Side-chain preferences of a nanobody directed at an Acetobacter HxlR-type protein

A helical glutamate, held in salt bridges by lysines of the binder, stands out in a site where most other contacts are made by packing. It belongs to the target, an HTH hxlR-type domain-containing protein from Acetobacter, and the binder is a 115-residue nanobody. All structures and binding effects described here are computed predictions, not experimental measurements.

Target sequence: MPELPAAYRTAPFDEHCAPRRLLRLFNGKWTTMVLHTLHLLGGSSRPGHLLRSIPDLSKKMMTQTLRELERAGLIARTVQQIMPPVVEYSLTEMGQKFIEPIEMLYHWGIEHADLLDRVTAAQHAAKAAMKDQPESITEEC

Starting nanobody: QLQLVESGGGLVQAGGSMRLSCAASRNIRFYYMGWHRQAPGKQRELVAKIIFSFTKYADSVKGRFTISRDNTKNTVYLQMNSLKVEDTAVYYCAAIVFYTGETYWGQGTQVTVSS

Here is the predicted structure of the unmutated complex.
Amino acid sequence: MPELPAAYRTAPFDEHCAPRRLLRLFNGKWTTMVLHTLHLLGGSSRPGHLLRSIPDLSKKMMTQTLRELERAGLIARTVQQIMPPVVEYSLTEMGQKFIEPIEMLYHWGIEHADLLDRVTAAQHAAKAAMKDQPESITEEC
Amino acid sequence: QLQLVESGGGLVQAGGSMRLSCAASRNIRFYYMGWHRQAPGKQRELVAKIIFSFTKYADSVKGRFTISRDNTKNTVYLQMNSLKVEDTAVYYCAAIVFYTGETYWGQGTQVTVSS
Repeated sequence: MPELPAAYRTAPFDEHCAPRRLLRLFNGKWTTMVLHTLHLLGGSSRPGHLLRSIPDLSKKMMTQTLRELERAGLIARTVQQIMPPVVEYSLTEMGQKFIEPIEMLYHWGIEHADLLDRVTAAQHAAKAAMKDQPESITEEC
Repeated sequence: QLQLVESGGGLVQAGGSMRLSCAASRNIRFYYMGWHRQAPGKQRELVAKIIFSFTKYADSVKGRFTISRDNTKNTVYLQMNSLKVEDTAVYYCAAIVFYTGETYWGQGTQVTVSS
């Protein structure tokens, strides 16, 4: 049997390890879609075009997501013209590095759509059963 | 609405080659693309698909067929080599919207492989 790493005996769990930080970044509702859409548009876009390119994205949510991504250094905002003002957002070199894992995830999801449908059906069945039992002891999340 | 128009089909002798094209009426950057076929009396089956840089093929065509896309021309291709009589079918282009799963189909092009 493989021996567990010695660090398990001497170091606390790191909840901020790199894999968990990646998953937290990708858990943002619009984060991966905005990054990936910028990539699909050739690496940069005006905000109006970006908004039209993502179904169901509101201007408020786009603006919030763009601010968060800019603050994280994954996109950059540039002024292309002053009169009339023309603003563009572009993937930074750092932001570009995330396109590969995003496309790997999206591809896996597309290839396993039947599995994901089964997961969704199970979640719906569990949620429906909880509505039929008003005193739910187990709903802690 | 996205419209897809297939071309390049026809009659070809077994062992020959043929290239199908699928022209889209608008930008295909937000779609993943595929080729399907339907032989007489059979169900429509996947032949090839392309999702970003990833390609997948039906086992029956692997090594003989190649899917590709040119986003600047809004066109998807199917290169078919070493054709067999069993490849005789109507070939359909499909486009699937990444973010919604909505699927668009072409009207099809006939490919007939004679022995």

Numbering runs sequentially along each chain, without an antibody scheme. In the starting model, Phe30 of CDR1 rests on target Thr37, Leu40, Leu41 and Ser53. Ile51, Phe52 and Phe54 of CDR2 lie along the target helix that runs through Glu103 and Ile110, while binder Lys49 and Lys56 pair with the glutamate, Glu111. In CDR3, Tyr99 and Thr100 meet a target loop at Pro55. Each trial makes one or more swaps in the template, the best nanobody so far, and is judged against it.

Trial 1 puts serine in place of Phe30 and leucine in place of Tyr32, whose rings touch the target's Leu40 patch and Ile110 respectively. Predicted affinity falls. Ser30 reaches only target Leu40, Leu32 has no stable contact, and binder Tyr99 moves its hydrogen bond from target Thr37 to His36. Lost aromatic packing is a likely cause, although the swaps cannot be weighed separately.

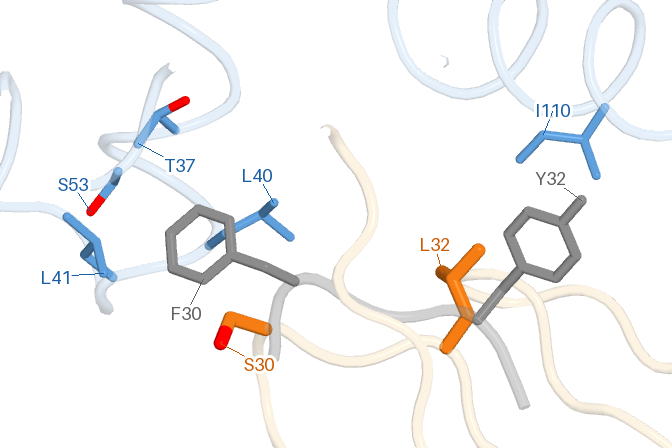
Serine in place of Phe30 and leucine in place of Tyr32, with old side chains gray, new ones orange, and target Thr37, Leu40, Leu41, Ser53 and Ile110 blue. The close-ups each come from a single predicted structure, whose polar contacts are dashed; the text goes by what most predictions agree on, which may be fewer bonds.

Trial 2 tests aspartate in place of Phe30, the ring covering target Thr37, Leu40, Leu41 and Ser53. The calculation strongly disfavors it. No reliable bound arrangement emerges, plausibly because a carboxylate is costly to strip of water and gains nothing from leucine neighbors.

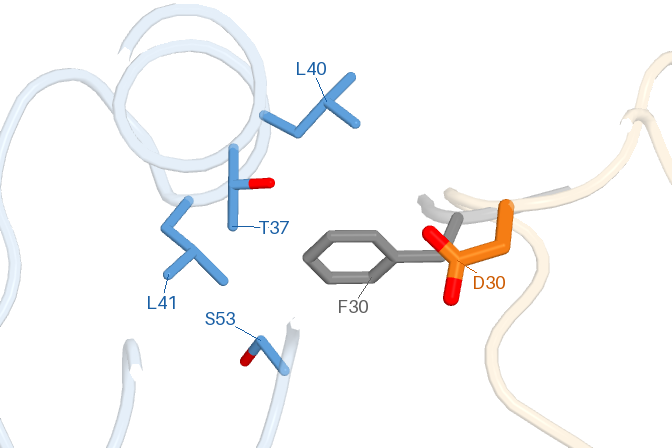
Aspartate in place of Phe30, beside target Thr37, Leu40, Leu41 and Ser53.

Trial 3 introduces valine in place of Ile96, a CDR3 residue with no persistent target contact. The variant outperforms the template in silico and replaces it. Val96 makes no lasting contact either, so the contacts do not explain the gain.

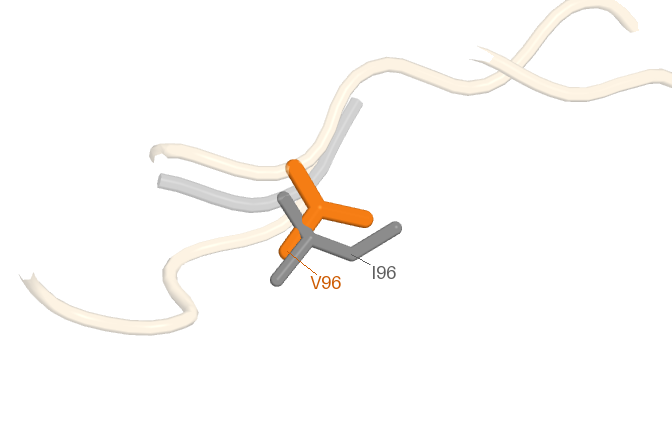
Valine in place of Ile96, with no target residue near enough to be drawn.

Trial 4 combines tyrosine in place of Ile51, lysine in place of Phe52 and proline in place of Tyr99. On the target, Ile51 touches His107 and Ile110, Phe52 touches His36, Glu103 and Tyr106, and Tyr99 meets Met33 and Pro55 while hydrogen-bonding to Thr37. The set is predicted to destabilize the complex severely. The nanobody can no longer be placed with confidence, and added bulk, a charge at a packing site or a constrained backbone could each be responsible.

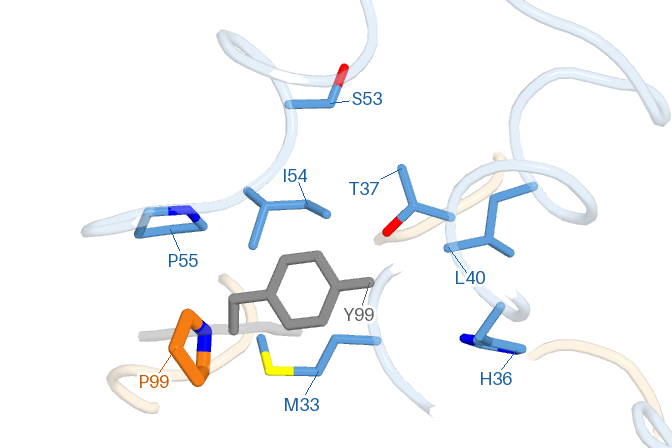
Proline in place of Tyr99, overlaid on the earlier pose near target Met33, Thr37 and Pro55.

In trial 5, isoleucine stands in place of Phe30, over the target patch around Leu40 and Leu41. The modelled interaction gets weaker. Ile30 has no steady hold on the target, although binder Arg29 now leans on Leu40. Hydrophobicity alone seems insufficient, perhaps because a shorter, branched side chain lacks the ring's reach.

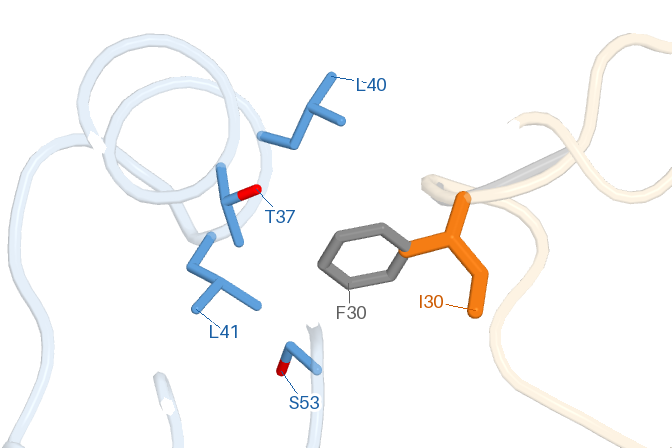
Isoleucine in place of Phe30, with target Thr37, Leu40, Leu41 and Ser53.

Trial 6 brings histidine in place of Phe30, threonine in place of Phe54 and histidine in place of Lys56. The first of these residues covers the target's leucine patch, the second lies on Glu103, Met104 and His107, and the third pairs with Glu111. Predicted affinity falls sharply. There is no dependable model of the complex, but making both packing sites more polar is a reasonable suspect.

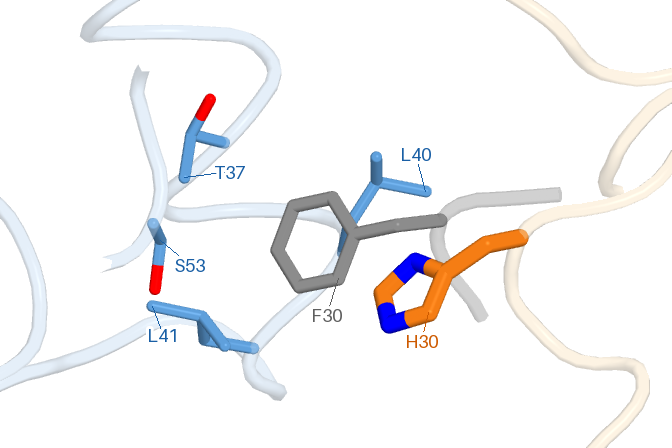
Histidine in place of Phe30, near target Thr37, Leu40, Leu41 and Ser53.

Trial 7 has valine in place of Ile51, leucine in place of Phe52 and methionine in place of Phe54, residues that together cover target His36 and the helical face from Glu103 to Ile110. It underperforms in silico by a wide margin. Its binding geometry is uncertain even though every replacement is nonpolar, which suggests that this surface needs particular sizes and shapes, possibly flat rings.

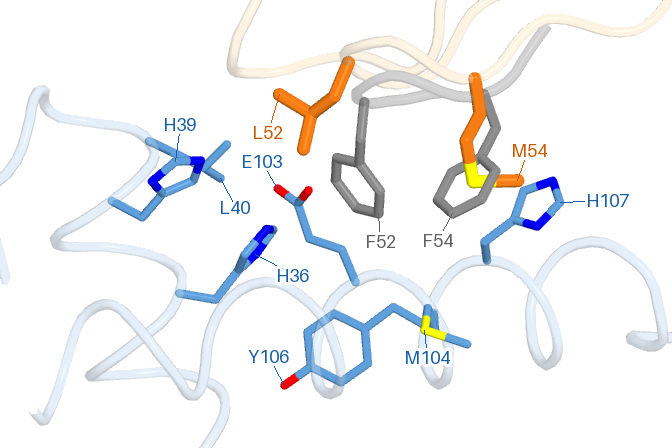
Leucine in place of Phe52 and methionine in place of Phe54, superposed on the earlier pose beside target His36, Glu103, Met104, Tyr106 and His107.

Trial 8 pairs valine in place of Ile51 with isoleucine in place of Phe98. In the current template, Ile51 contacts target His107 and Ile110, and Phe98 contacts target His36, Tyr106 and Ile110. The pair is favored by the calculation, and both swaps are carried forward. Val51 keeps only His107, and Ile98 merely grazes target Leu40, so the contacts offer no clear reason for the gain. Valine's acceptance here does point to the lost phenylalanines as the likelier trouble in trial 7.

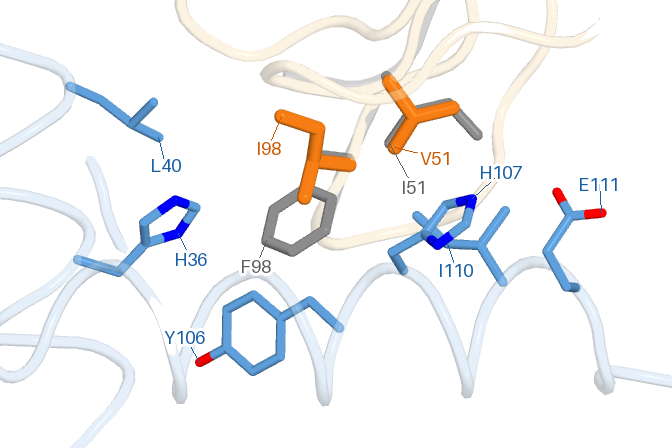
Valine in place of Ile51 and isoleucine in place of Phe98, among target His36, Leu40, Tyr106, His107 and Ile110.

Trial 9 uses valine in place of Arg29, which skims target Leu40, Leu41 and Gly42, and serine in place of Lys56, a partner of target Glu111. Predicted affinity is about level, and the template stays. Val29 brushes Leu40, and Ser56 only just reaches Glu111. The lost salt bridge may be worth little, as is common for ion pairs that compete with water.

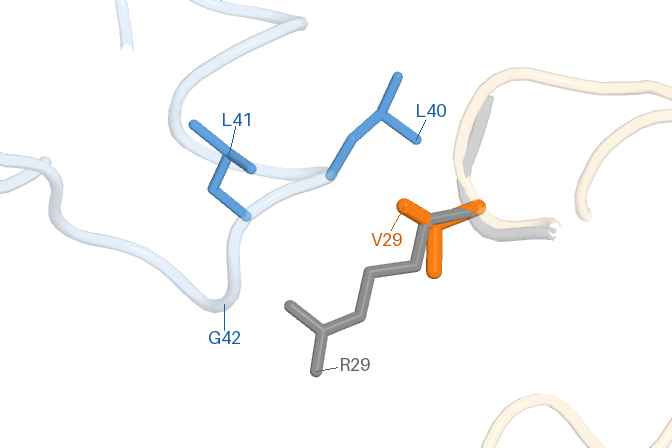
Valine in place of Arg29, next to target Leu40, Leu41 and Gly42.

Trial 10 sets tryptophan in place of Phe30, which sits against target Thr37, Leu40, Leu41 and Ser53. This swap is disfavored by the calculation. Trp30 touches the same residues, so lost partners cannot account for the result; the larger ring may simply fit them less comfortably.

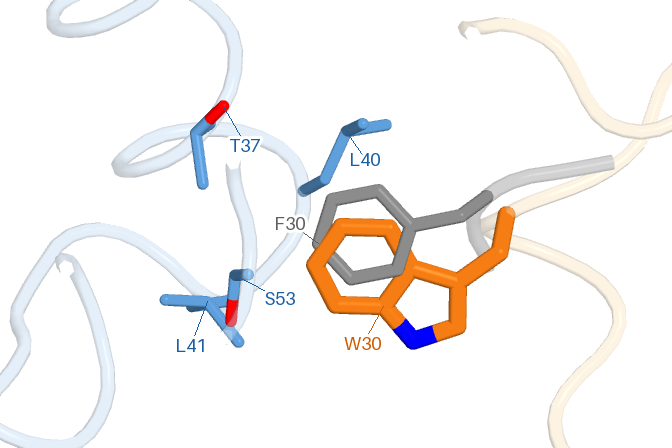
Tryptophan in place of Phe30, alongside target Thr37, Leu40, Leu41 and Ser53.

Trial 11 carries isoleucine in place of Arg29, asparagine in place of Lys49 and serine in place of Tyr99. These residues respectively skim the target near Leu40, pair with Glu111, and engage Met33, Thr37 and Pro55. The modelled interaction becomes far weaker. No trustworthy placement is found. Since position 29 has already tolerated a similar swap, loss of the tyrosine, the salt bridge or both is the more probable cause.

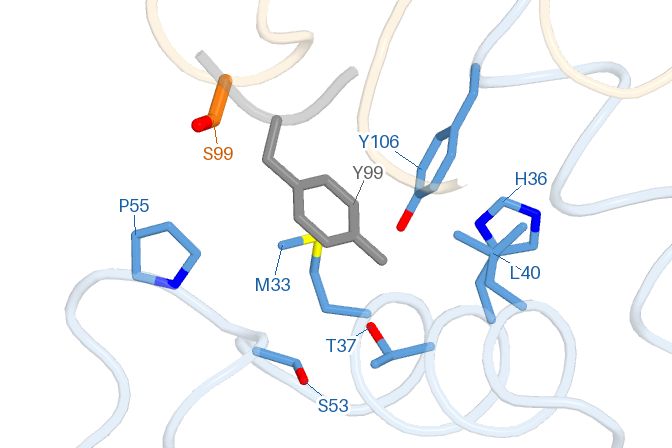
Serine in place of Tyr99, with target residues including Met33, Thr37 and Pro55.

Trial 12 joins methionine in place of Phe30, on the target's leucine patch, with asparagine in place of Lys56, the partner of target Glu111. The variant underperforms in silico. Met30 retains target Thr37, Leu40 and Leu41 but not Ser53, and Asn56 lightly touches target His107 and Glu111. Binder Tyr99 gains a hydrogen bond to the backbone of target Met33. Exchanging a rigid ring for a flexible chain may be the main cost, though that swap is not isolated.

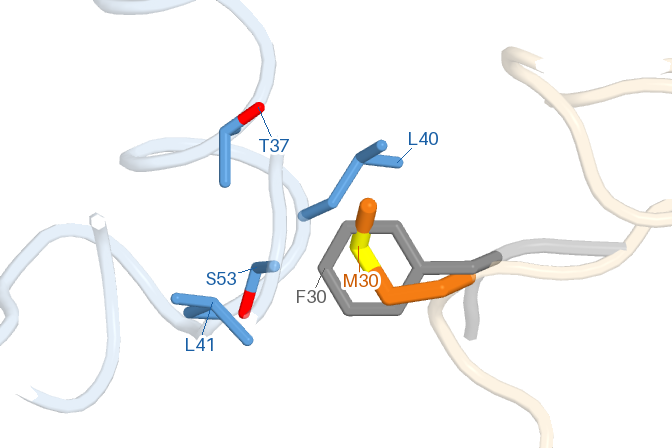
Methionine in place of Phe30, beside target Thr37, Leu40, Leu41 and Ser53.

Trial 13 puts leucine in place of Phe30, isoleucine in place of Phe52 and asparagine in place of Tyr99. Their rings cover the target around Leu40, Tyr106 and Pro55 respectively. A large fall in predicted affinity follows. The calculation settles on no convincing complex, probably because aromatic packing is removed from every CDR at once.

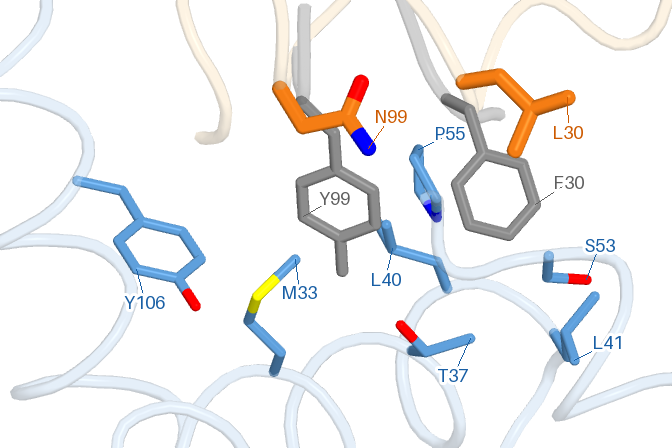
Asparagine in place of Tyr99 and leucine in place of Phe30, laid over the earlier pose with target Met33, Thr37, Leu40, Leu41 and Pro55.

Trial 14 examines alanine in place of Arg29, which is in marginal contact with target Leu40, Leu41 and Gly42. The modelled interaction is essentially unchanged, and the swap is not kept. Ala29 still grazes Leu40, and the arginine's length and charge appear to add little.

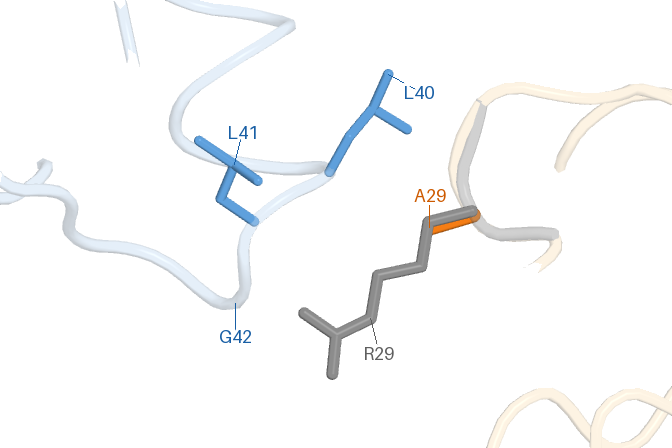
Alanine in place of Arg29, near target Leu40, Leu41 and Gly42.

Trial 15 isolates serine in place of Lys56, which forms a salt bridge with target Glu111. The calculation shows no real preference, so the template is retained. Ser56 makes only faint contact with Glu111, while binder Tyr99 adds a hydrogen bond to the backbone of target Met33. As in trial 9, this bridge looks dispensable, perhaps because binder Lys49 remains available to the glutamate.

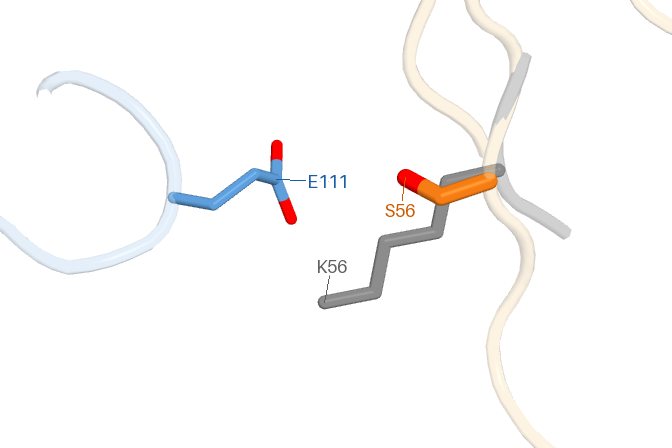
Serine in place of Lys56, with target Glu111.

Trial 16 introduces asparagine in place of Phe54, which lies on target Met104 and His107. The swap is predicted to destabilize the complex greatly. Asn54 holds only His107; elsewhere, binder Phe30 loses target Thr37, and binder Tyr99 gains a hydrogen bond to target His36. A small amide probably cannot replace a ring against methionine, and the distant changes hint that the whole nanobody shifts.

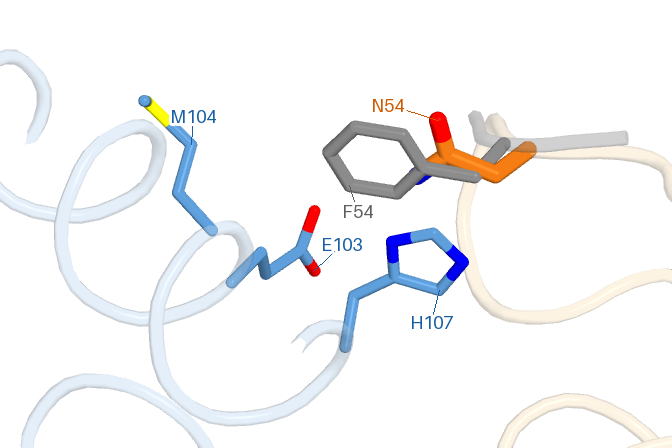
Asparagine in place of Phe54, next to target Glu103, Met104 and His107.

Trial 17 combines valine in place of Arg29, isoleucine in place of Val51 and histidine in place of Val97. Arg29 skims the target around Leu40, Val51 touches target His107, and Val97 has no stable partner. Predicted affinity rises, and the variant becomes the template. Ile51 regains target Ile110, Val29 and His97 graze target Leu40 and Pro55 respectively, and binder Tyr99 hydrogen-bonds to the backbone of target Met33. Fuller packing at position 51 or an effect of His97 on CDR3 could be responsible, but neither is tested alone.

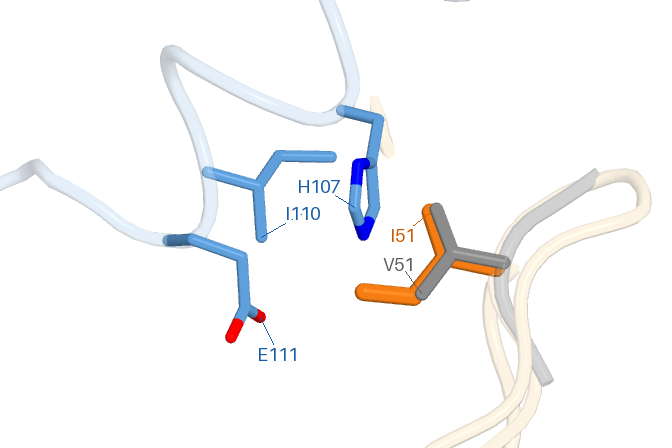
Isoleucine in place of Val51, beside target His107, Ile110 and Glu111.

Trial 18 tests threonine in place of Phe52, whose ring rests among target His36, Glu103 and Tyr106. The variant is heavily disfavored by the calculation. Thr52 hydrogen-bonds to Glu103, and binder Val29 settles onto target Leu40, but the ring's packing is gone. A polar contact apparently cannot repay the loss of so much buried surface.

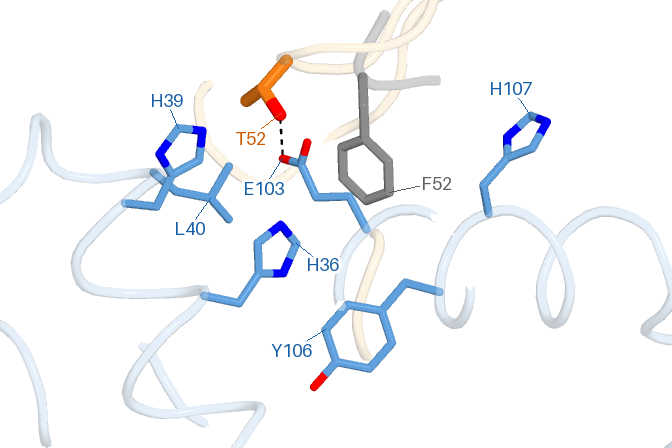
Threonine in place of Phe52, among target His36, Glu103, Tyr106 and their neighbors.

The best design overall is that of trial 17, which far outperforms the starting nanobody in silico and has a confidently predicted interface. It carries valine in place of Arg29, valine in place of Ile96, histidine in place of Val97 and isoleucine in place of Phe98, with position 51 back at isoleucine.

Final nanobody: QLQLVESGGGLVQAGGSMRLSCAASRNIVFYYMGWHRQAPGKQRELVAKIIFSFTKYADSVKGRFTISRDNTKNTVYLQMNSLKVEDTAVYYCAAVHIYTGETYWGQGTQVTVSS

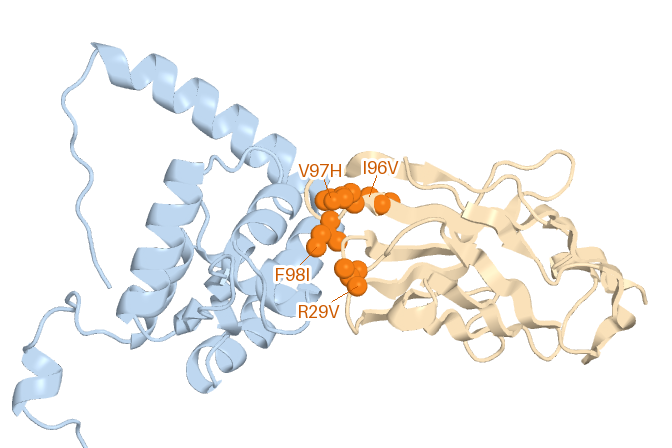
The whole final complex, with the target pale blue, the binder pale orange and the side chains that differ from the start as orange spheres.

Against this target, the predictions favor an interface carried by aromatic side chains. Single swaps support phenylalanine at binder position 30 over target Leu40 and Leu41, at 52 against target His36 and Tyr106, and at 54 against target Met104 and His107. Binder Tyr99, which both packs and hydrogen-bonds, Tyr32 on target Ile110, and Lys49 on target Glu111 are also worth retaining, although their evidence comes only from combined swaps. Position 51 suits a branched aliphatic residue, with isoleucine reaching more of the helix than valine.

The calculations leave more freedom at binder positions 29 and 56, and every favored variant includes a swap within positions 96 to 98, which end with little direct target contact. They argue against small polar residues at 52 or 54, against removing several rings together, and against replacing Phe30 with a charged, smaller or bulkier side chain.